Researcher: A glutamate on a target helix sits among the binder's loops, within reach of several backbone groups. The target is a SnoaL-like domain-containing protein from Rhodococcus.

Target sequence: MAIEKLREMFSVVVVSKNADAVPRSYHPQFELFTNGTTRTYAEFERGHRTVHATDNTCEIEYDEQAWVQSPTCITGRMRITTTRPEDKPTRIEVMFIPNFVDGLMHRFWELTWPNWSQLSAVYKFGDA

Starting nanobody, numbered sequentially rather than by an antibody scheme: QVQLVESGGGLVQAGGSLRLSCAASGRTSSIHAMGWFRQAQGKEREFVATIYSILRYPYYTNSVKGRFTISRDDATNTVYLQMNSLKPEDTAIYYCAALVGNIDVNPRLAERYDYWGQGTQVTVSS

The predicted pose of the binder on its target:
Amino acid sequence: MAIEKLREMFSVVVVSKNADAVPRSYHPQFELFTNGTTRTYAEFERGHRTVHATDNTCEIEYDEQAWVQSPTCITGRMRITTTRPEDKPTRIEVMFIPNFVDGLMHRFWELTWPNWSQLSAVYKFGDA
Amino acid sequence: QVQLVESGGGLVQAGGSLRLSCAASGRTSSIHAMGWFRQAQGKEREFVATIYSILRYPYYTNSVKGRFTISRDDATNTVYLQMNSLKPEDTAIYYCAALVGNIDVNPRLAERYDYWGQGTQVTVSS
Repeated sequence: MAIEKLREMFSVVVVSKNADAVPRSYHPQFELFTNGTTRTYAEFERGHRTVHATDNTCEIEYDEQAWVQSPTCITGRMRITTTRPEDKPTRIEVMFIPNFVDGLMHRFWELTWPNWSQLSAVYKFGDA
Repeated sequence: QVQLVESGGGLVQAGGSLRLSCAASGRTSSIHAMGWFRQAQGKEREFVATIYSILRYPYYTNSVKGRFTISRDDATNTVYLQMNSLKPEDTAIYYCAALVGNIDVNPRLAERYDYWGQGTQVTVSS
């Protein structure tokens, strides 16, 4: 149930590009930790809204063998493929750890390959 | 296996309302999302709305946002599409669809849905 809820959240927010779903799924004190950089809820929401206004597409593939789940924690590995119109797809591997408080995403730790900051062709959530 | 049966289509004047229903039966616990697509004569099938099983968050194509509401009743495994302020361009066969396999795909793409109903005609006059 918890893994399926997480997959739905990413399907809605990332794949369907529905930024209006962020307040329903993410804690107001949410923080995102990517490769040593921290983003606040406001920066996260703004980044998603910016990407969602574009014609870019996103698809997610999960490593079904990499899920680890306990009563309080989930971890996993996924690959995100993003495509700008008229450009080659960009593929990013993500190792991630979500944390939930009151059913809302409270913290999300991720390590990515390649590093998000080194990918000029990949739209970054919350970056200027 | 999943079976989907639509109902509620019909003829209505512009500005009117209709409520479509899609009753799901069979292995309904495996359904991750249910949605509506439509196909006007001579056109490709297009996405209308979808609702996810767990979060229940609805998503709409821009041309119907604010006019159509998708909802779900778990007790009856039925998804509804309330269509208000109908326009002649809403005239189409409306298909219910269920996503069972991979929830990680783009739900706006018809080819990603595993099960389909037979469709119900909606005709909006003048």

How do they meet?

Modeller: All structures and outcomes here are computed, and none is measured. That glutamate, target E8, hydrogen-bonds to the backbone of binder residues 53 to 55 in CDR2. Binder Y52 lies against the same helix, while CDR3 reaches a neighbouring target strand.

Researcher: What about S to N at position 53 and I to T at position 54?

Modeller: Predicted binding is weaker. Both residues had backbone bonds to target E8, and the variant cannot be placed reliably. Threonine may cover the nonpolar stems of target E4 and K5 less well.

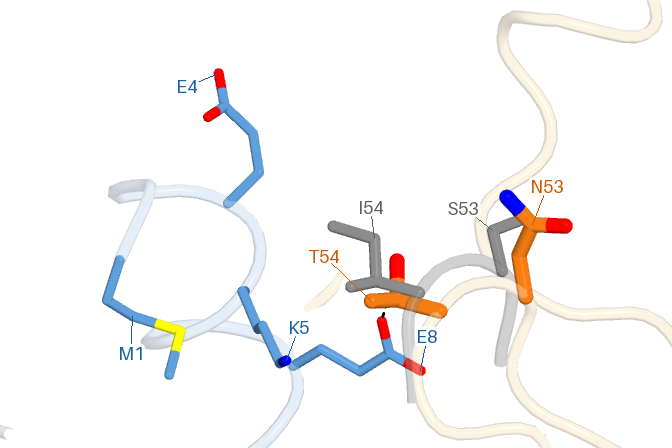
Binder I54T and S53N near target E4, K5 and E8, with old side chains gray, new ones orange and target residues blue. Each close-up shows one of several predicted models, with close polar atoms joined by dashes; the description keeps to bonds found in a majority of the models.

Researcher: And S to R at position 53, I to L at 54, Y to S at 57 and Y to N at 59?

Modeller: This design scores above the start and becomes the baseline. Binder L54 keeps isoleucine's contacts, though R53 only grazes target E8. Binder S57 trades target A21 and R24 for V12, and binder N59 adds a hydrogen bond to target N18. Smaller polar residues may fit better than the tyrosines, but no substitution is isolated.

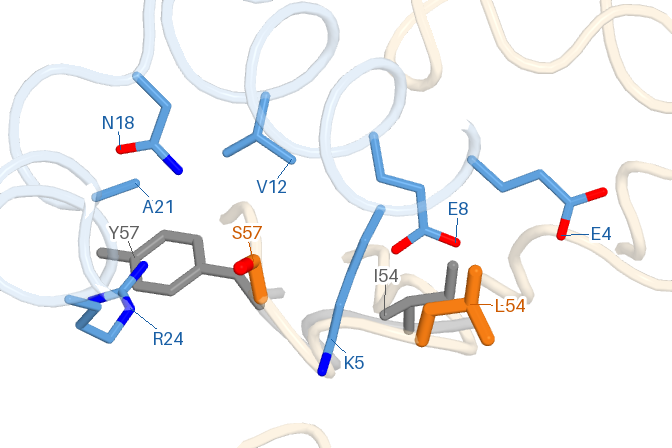
Binder I54L and Y57S near target E4, K5, E8, V12 and R24.

Researcher: What of R to G at position 56 and P to T at 58, also in CDR2?

Modeller: The pair is predicted to be beneficial and is carried forward. Binder R56 had no steady contact, glycine just brushes target E8, and T58 retains proline's backbone bond to target N18. Binder S57 gains a hydrogen bond to target E8, perhaps because the loop bends more freely.

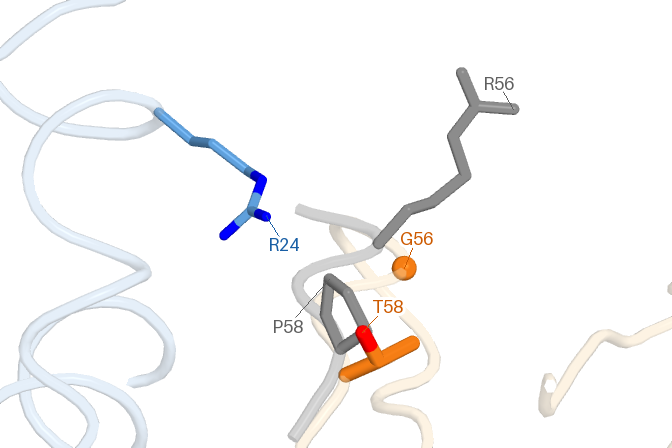
Binder P58T and R56G near target R24.

Researcher: How about L to F at position 55 and S to L at 57?

Modeller: That is expected to reduce affinity. Binder F55 reaches further, to target M9, S25 and G103, but L57 cannot make serine's bond to target E8. CDR3 also loses hydrogen bonds to target V15 and S16, so the added bulk may disturb the fit.

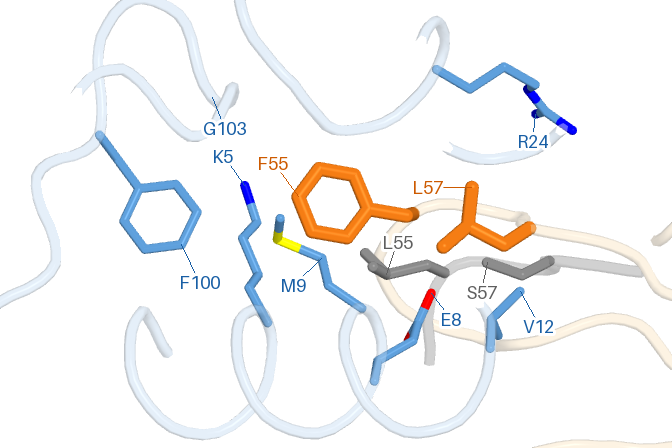
Binder L55F and S57L near target K5, E8, M9, V12 and R24.

Researcher: L to F at position 54, with S to D at 57?

Modeller: Predicted binding is far weaker, with no dependable pose. Leucine lay against target M1, E4 and K5. Aspartate puts a negative charge where serine bonded to target E8, so repulsion is plausible.

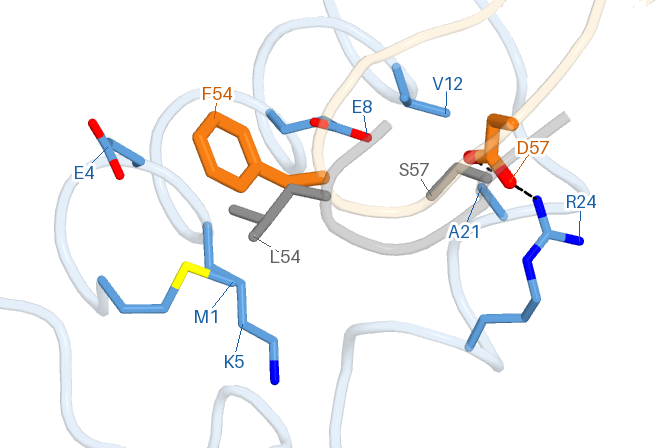
Binder L54F and S57D near target E4, K5, E8 and V12.

Researcher: Take L to I at position 55, S to R at 57, N to R at 59 and, in CDR3, N to D at 106.

Modeller: It scores far below the baseline, and its placement is uncertain. The old residues at 57, 59 and 106 hydrogen-bonded to target E8, S16, N18 and V15. Long or charged replacements may not reproduce those bonds.

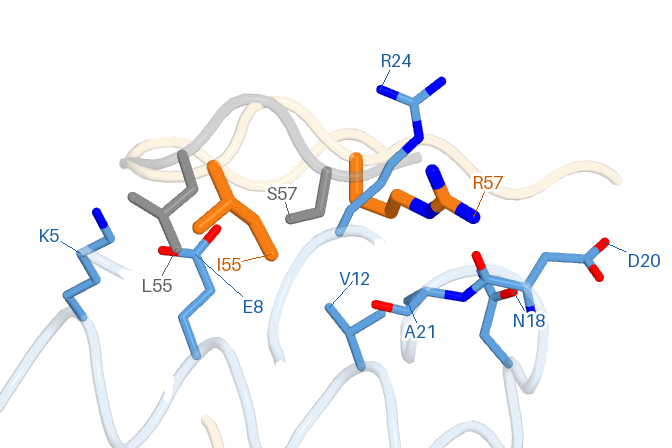
Binder L55I and S57R near target K5, E8, V12 and R24.

Researcher: And Y to K at position 52 with I to M at 103, in CDR3?

Modeller: These are predicted to be strongly deleterious, leaving no trustworthy pose. Binder Y52 covered target E8, S11 and V12, and binder I103 also rested on E8. Flexible chains probably replace that firm surface poorly.

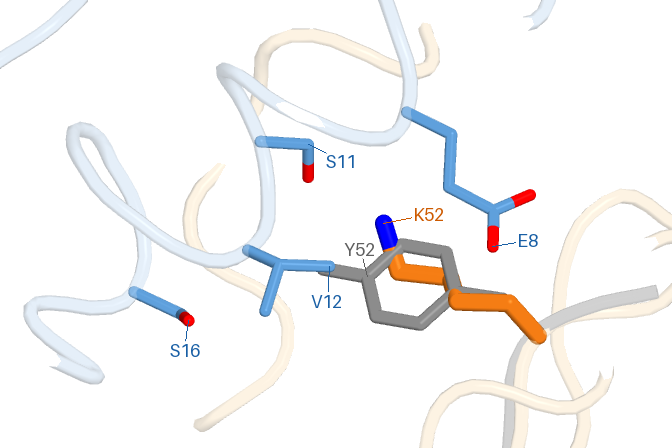
Binder Y52K laid onto the earlier design's pose, near target E8, S11, V12 and S16.

Researcher: What about Y to F at position 52, L to A at 54, V to T at 105 and N to Y at 106?

Modeller: Expected affinity falls sharply, and no clear arrangement emerges. Phenylalanine lacks the hydroxyl that bonded to target S11, alanine offers the helix less surface, and tyrosine replaces an amide bonded to target V15. Any of these could matter.

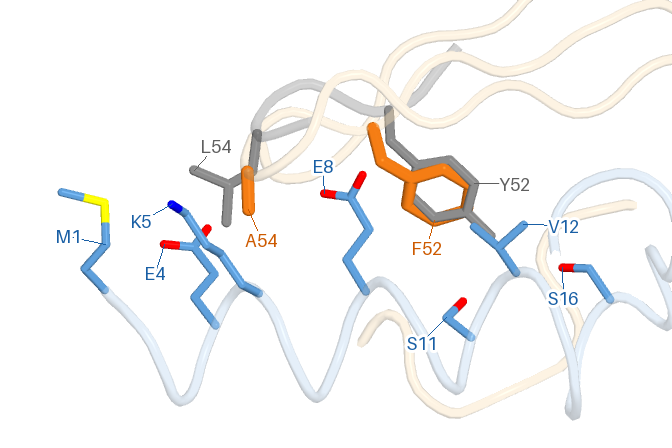
Binder L54A and Y52F near target E4, K5, E8, S11 and V12.

Researcher: How do T to L at position 58 and D to G at 104, in CDR3, fare?

Modeller: They are expected to enhance affinity, giving a new baseline. Binder D104's salt bridge to target R7 gives way to a backbone-to-backbone hydrogen bond between G104 and target I60, while L58 loses threonine's bond to target N18. The pose shifts: binder R53 pairs with target E4, and binder Y52 bonds to target S16 instead of S11. Glycine may let CDR3 approach the strand more closely.

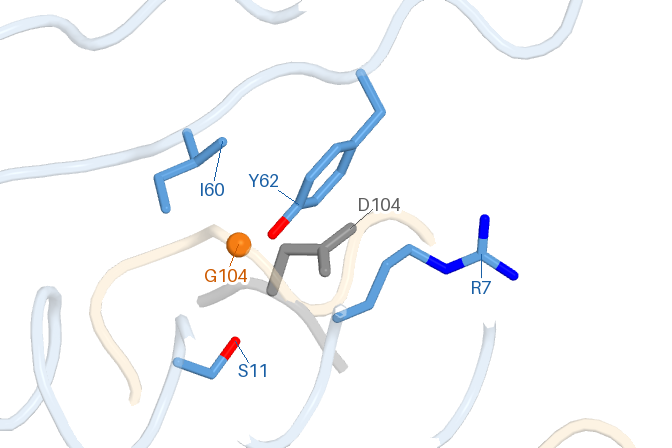
Binder D104G near target R7, S11, I60 and Y62.

Researcher: And S to Y at position 57 with G to T at 104?

Modeller: Predicted binding is much weaker. Tyrosine reaches target A21, R24 and S25, and threonine still bonds to target I60. However, binder N102 loses its bond to I60 and binder R53 its salt bridge, suggesting that the larger residues displace the loops.

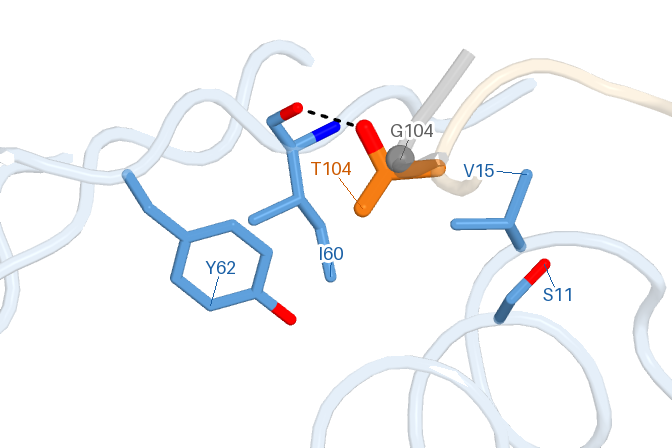
Binder G104T near target S11, V15, I60 and Y62.

Researcher: Consider L to N at position 54, S to F at 57, G to E at 104 and N to R at 106.

Modeller: The design scores well below the baseline, without a credible pose. Binder G104 and N106 had backbone bonds to target I60 and E59, where long side chains may not fit. Position 54 also loses its nonpolar character.

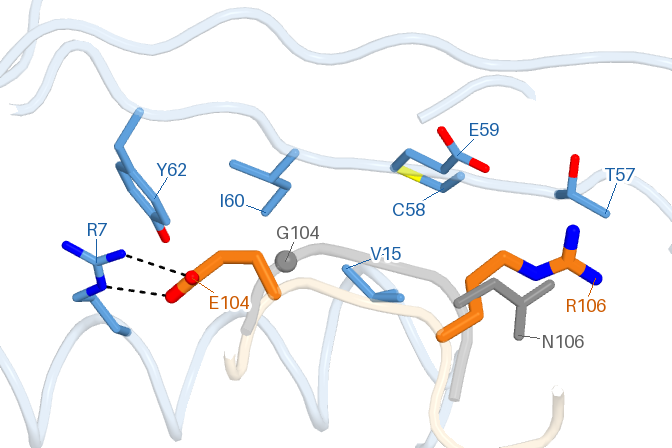
Binder G104E and N106R near target R7, E59, I60 and Y62.

Researcher: What of L to R at position 54, G to W at 104, V to K at 105 and N to H at 106?

Modeller: Again, the predicted effect is strongly deleterious and the geometry unresolved. Tryptophan could crowd the strand at target I60, and arginine brings a like charge toward target K5.

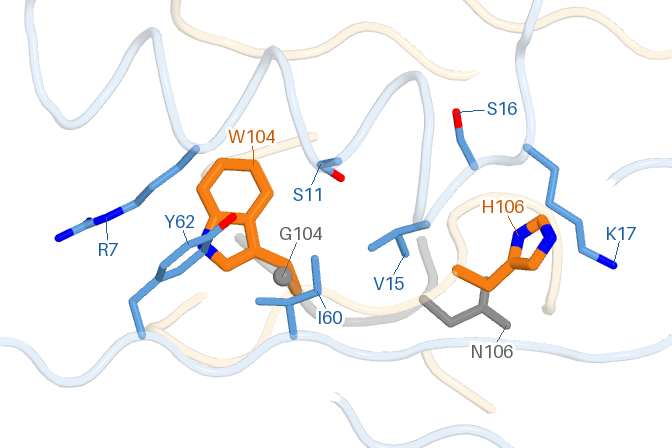
Binder G104W and N106H near target R7, V15, I60 and Y62.

Researcher: G to S at position 104 and V to S at 105?

Modeller: A large drop in affinity is predicted, with no reliable placement. Even serine may disturb glycine's bond to target I60. Binder V105 only skimmed the target, but could help shape the loop.

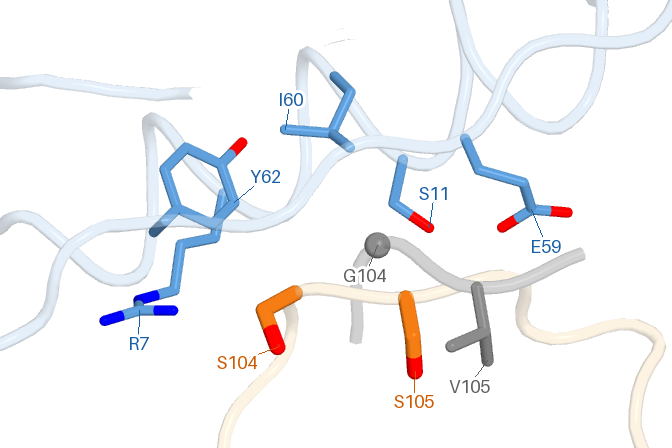
Binder G104S and V105S near target E59, I60 and Y62.

Researcher: How about R to N at position 53, L to F at 54, S to I at 57 and L to I at 58?

Modeller: That scores far below the baseline. Binder I57 and I58 engage target N18, but N53 cannot form arginine's salt bridge to target E4, and F54 loses contact with E4 too. Letting go of that end of the helix may be costly.

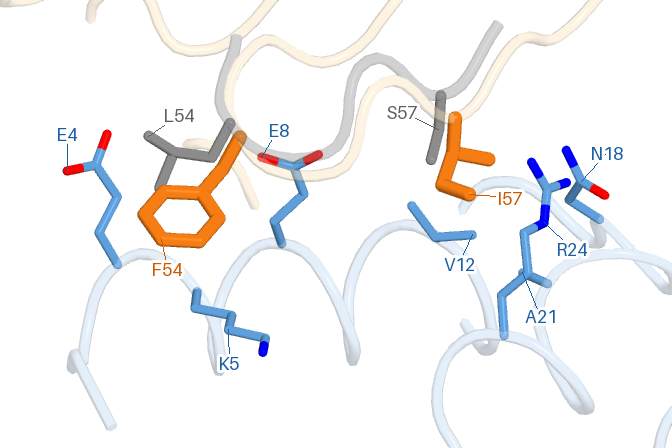
Binder L54F and S57I near target E4, K5, E8, V12 and N18.

Researcher: And V to I at position 105 with N to G at 106?

Modeller: These are expected to reduce affinity greatly. Isoleucine makes the same glancing contacts as valine, but glycine loses asparagine's contact and backbone bond with target E59. Binder N102 also releases target I60, so the strand attachment seems to loosen.

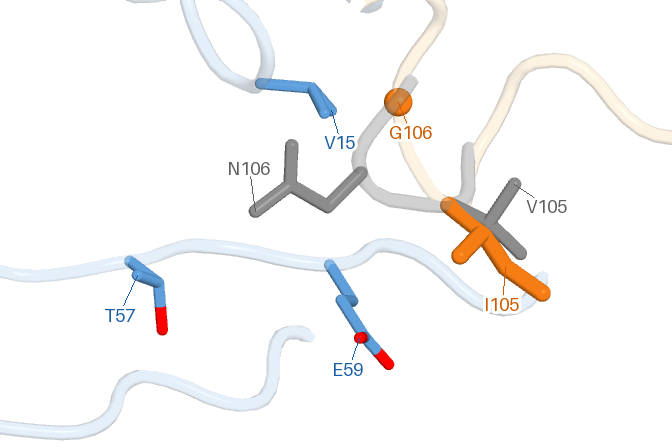
Binder V105I and N106G near target V15, T57 and E59.

Researcher: N to Y at position 59, with V to H at 105?

Modeller: Modelled binding is much weaker. Tyrosine loses asparagine's hydrogen bond to target S16, while histidine stays as peripheral as valine. The contacts hardly explain so large a fall.

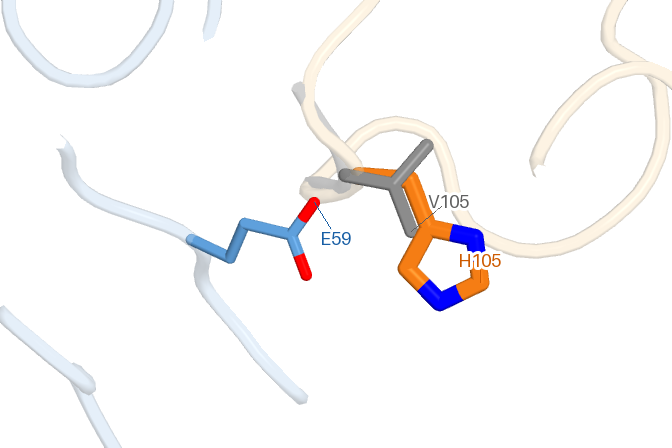
Binder V105H near target E59.

Researcher: What about L to S at position 58 and N to L at 102, in CDR3?

Modeller: The pair is predicted to be deleterious. Position 58 grazes target N18 either way, but L102 has no amide to bond to target I60's backbone and makes no lasting contact, which is the likelier cause.

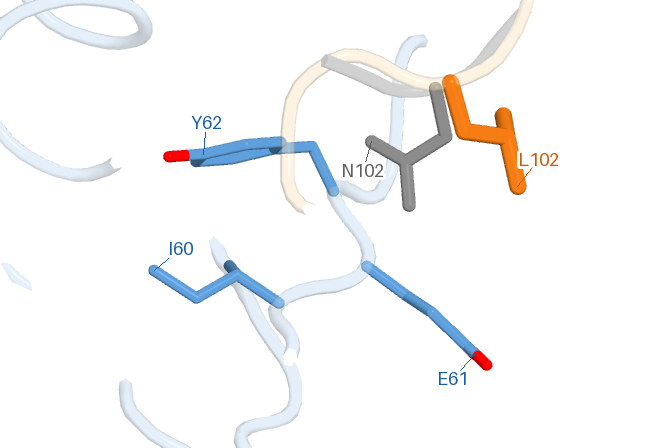
Binder N102L near target I60, E61 and Y62.

Researcher: Which design is best overall?

Modeller: The baseline with R53, L54, G56, S57, L58, N59 and G104. It scores far above the start, though its predicted interface is only moderately confident.

Its sequence: QVQLVESGGGLVQAGGSLRLSCAASGRTSSIHAMGWFRQAQGKEREFVATIYRLLGSLNYTNSVKGRFTISRDDATNTVYLQMNSLKPEDTAIYYCAALVGNIGVNPRLAERYDYWGQGTQVTVSS

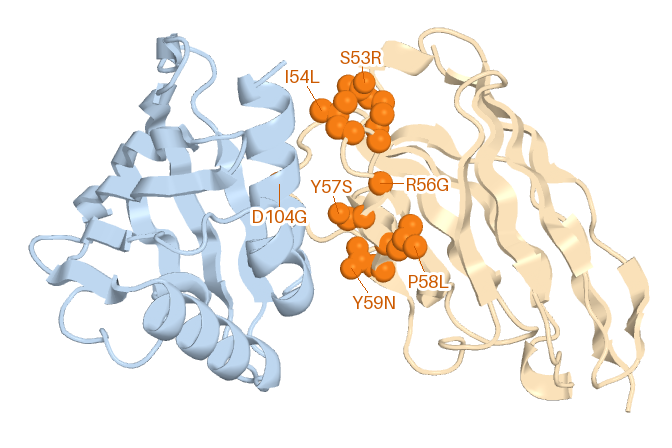
The whole final complex, with the target pale blue, the binder pale orange and side chains differing from the start as orange spheres.

Researcher: What does this target want from a binder?

Modeller: Substitutions came in groups, so individual preferences are inferred. Along the helix, the predictions favor binder Y52 over target S11 and V12, and leucines at 54 and 55 with their backbones bonded to target E8. They also favor R53 opposite target E4, a small serine at 57, N59 bonding to target S16, and nonpolar I103 against target R7 and E8.

At the strand, they favor binder N102 and G104 bonding to target I60's backbone, with N106 and R112 at target E59. They disfavor bulk or charge at binder position 57, any side chain at 104, and giving up these hydrogen bonds merely to touch more surface.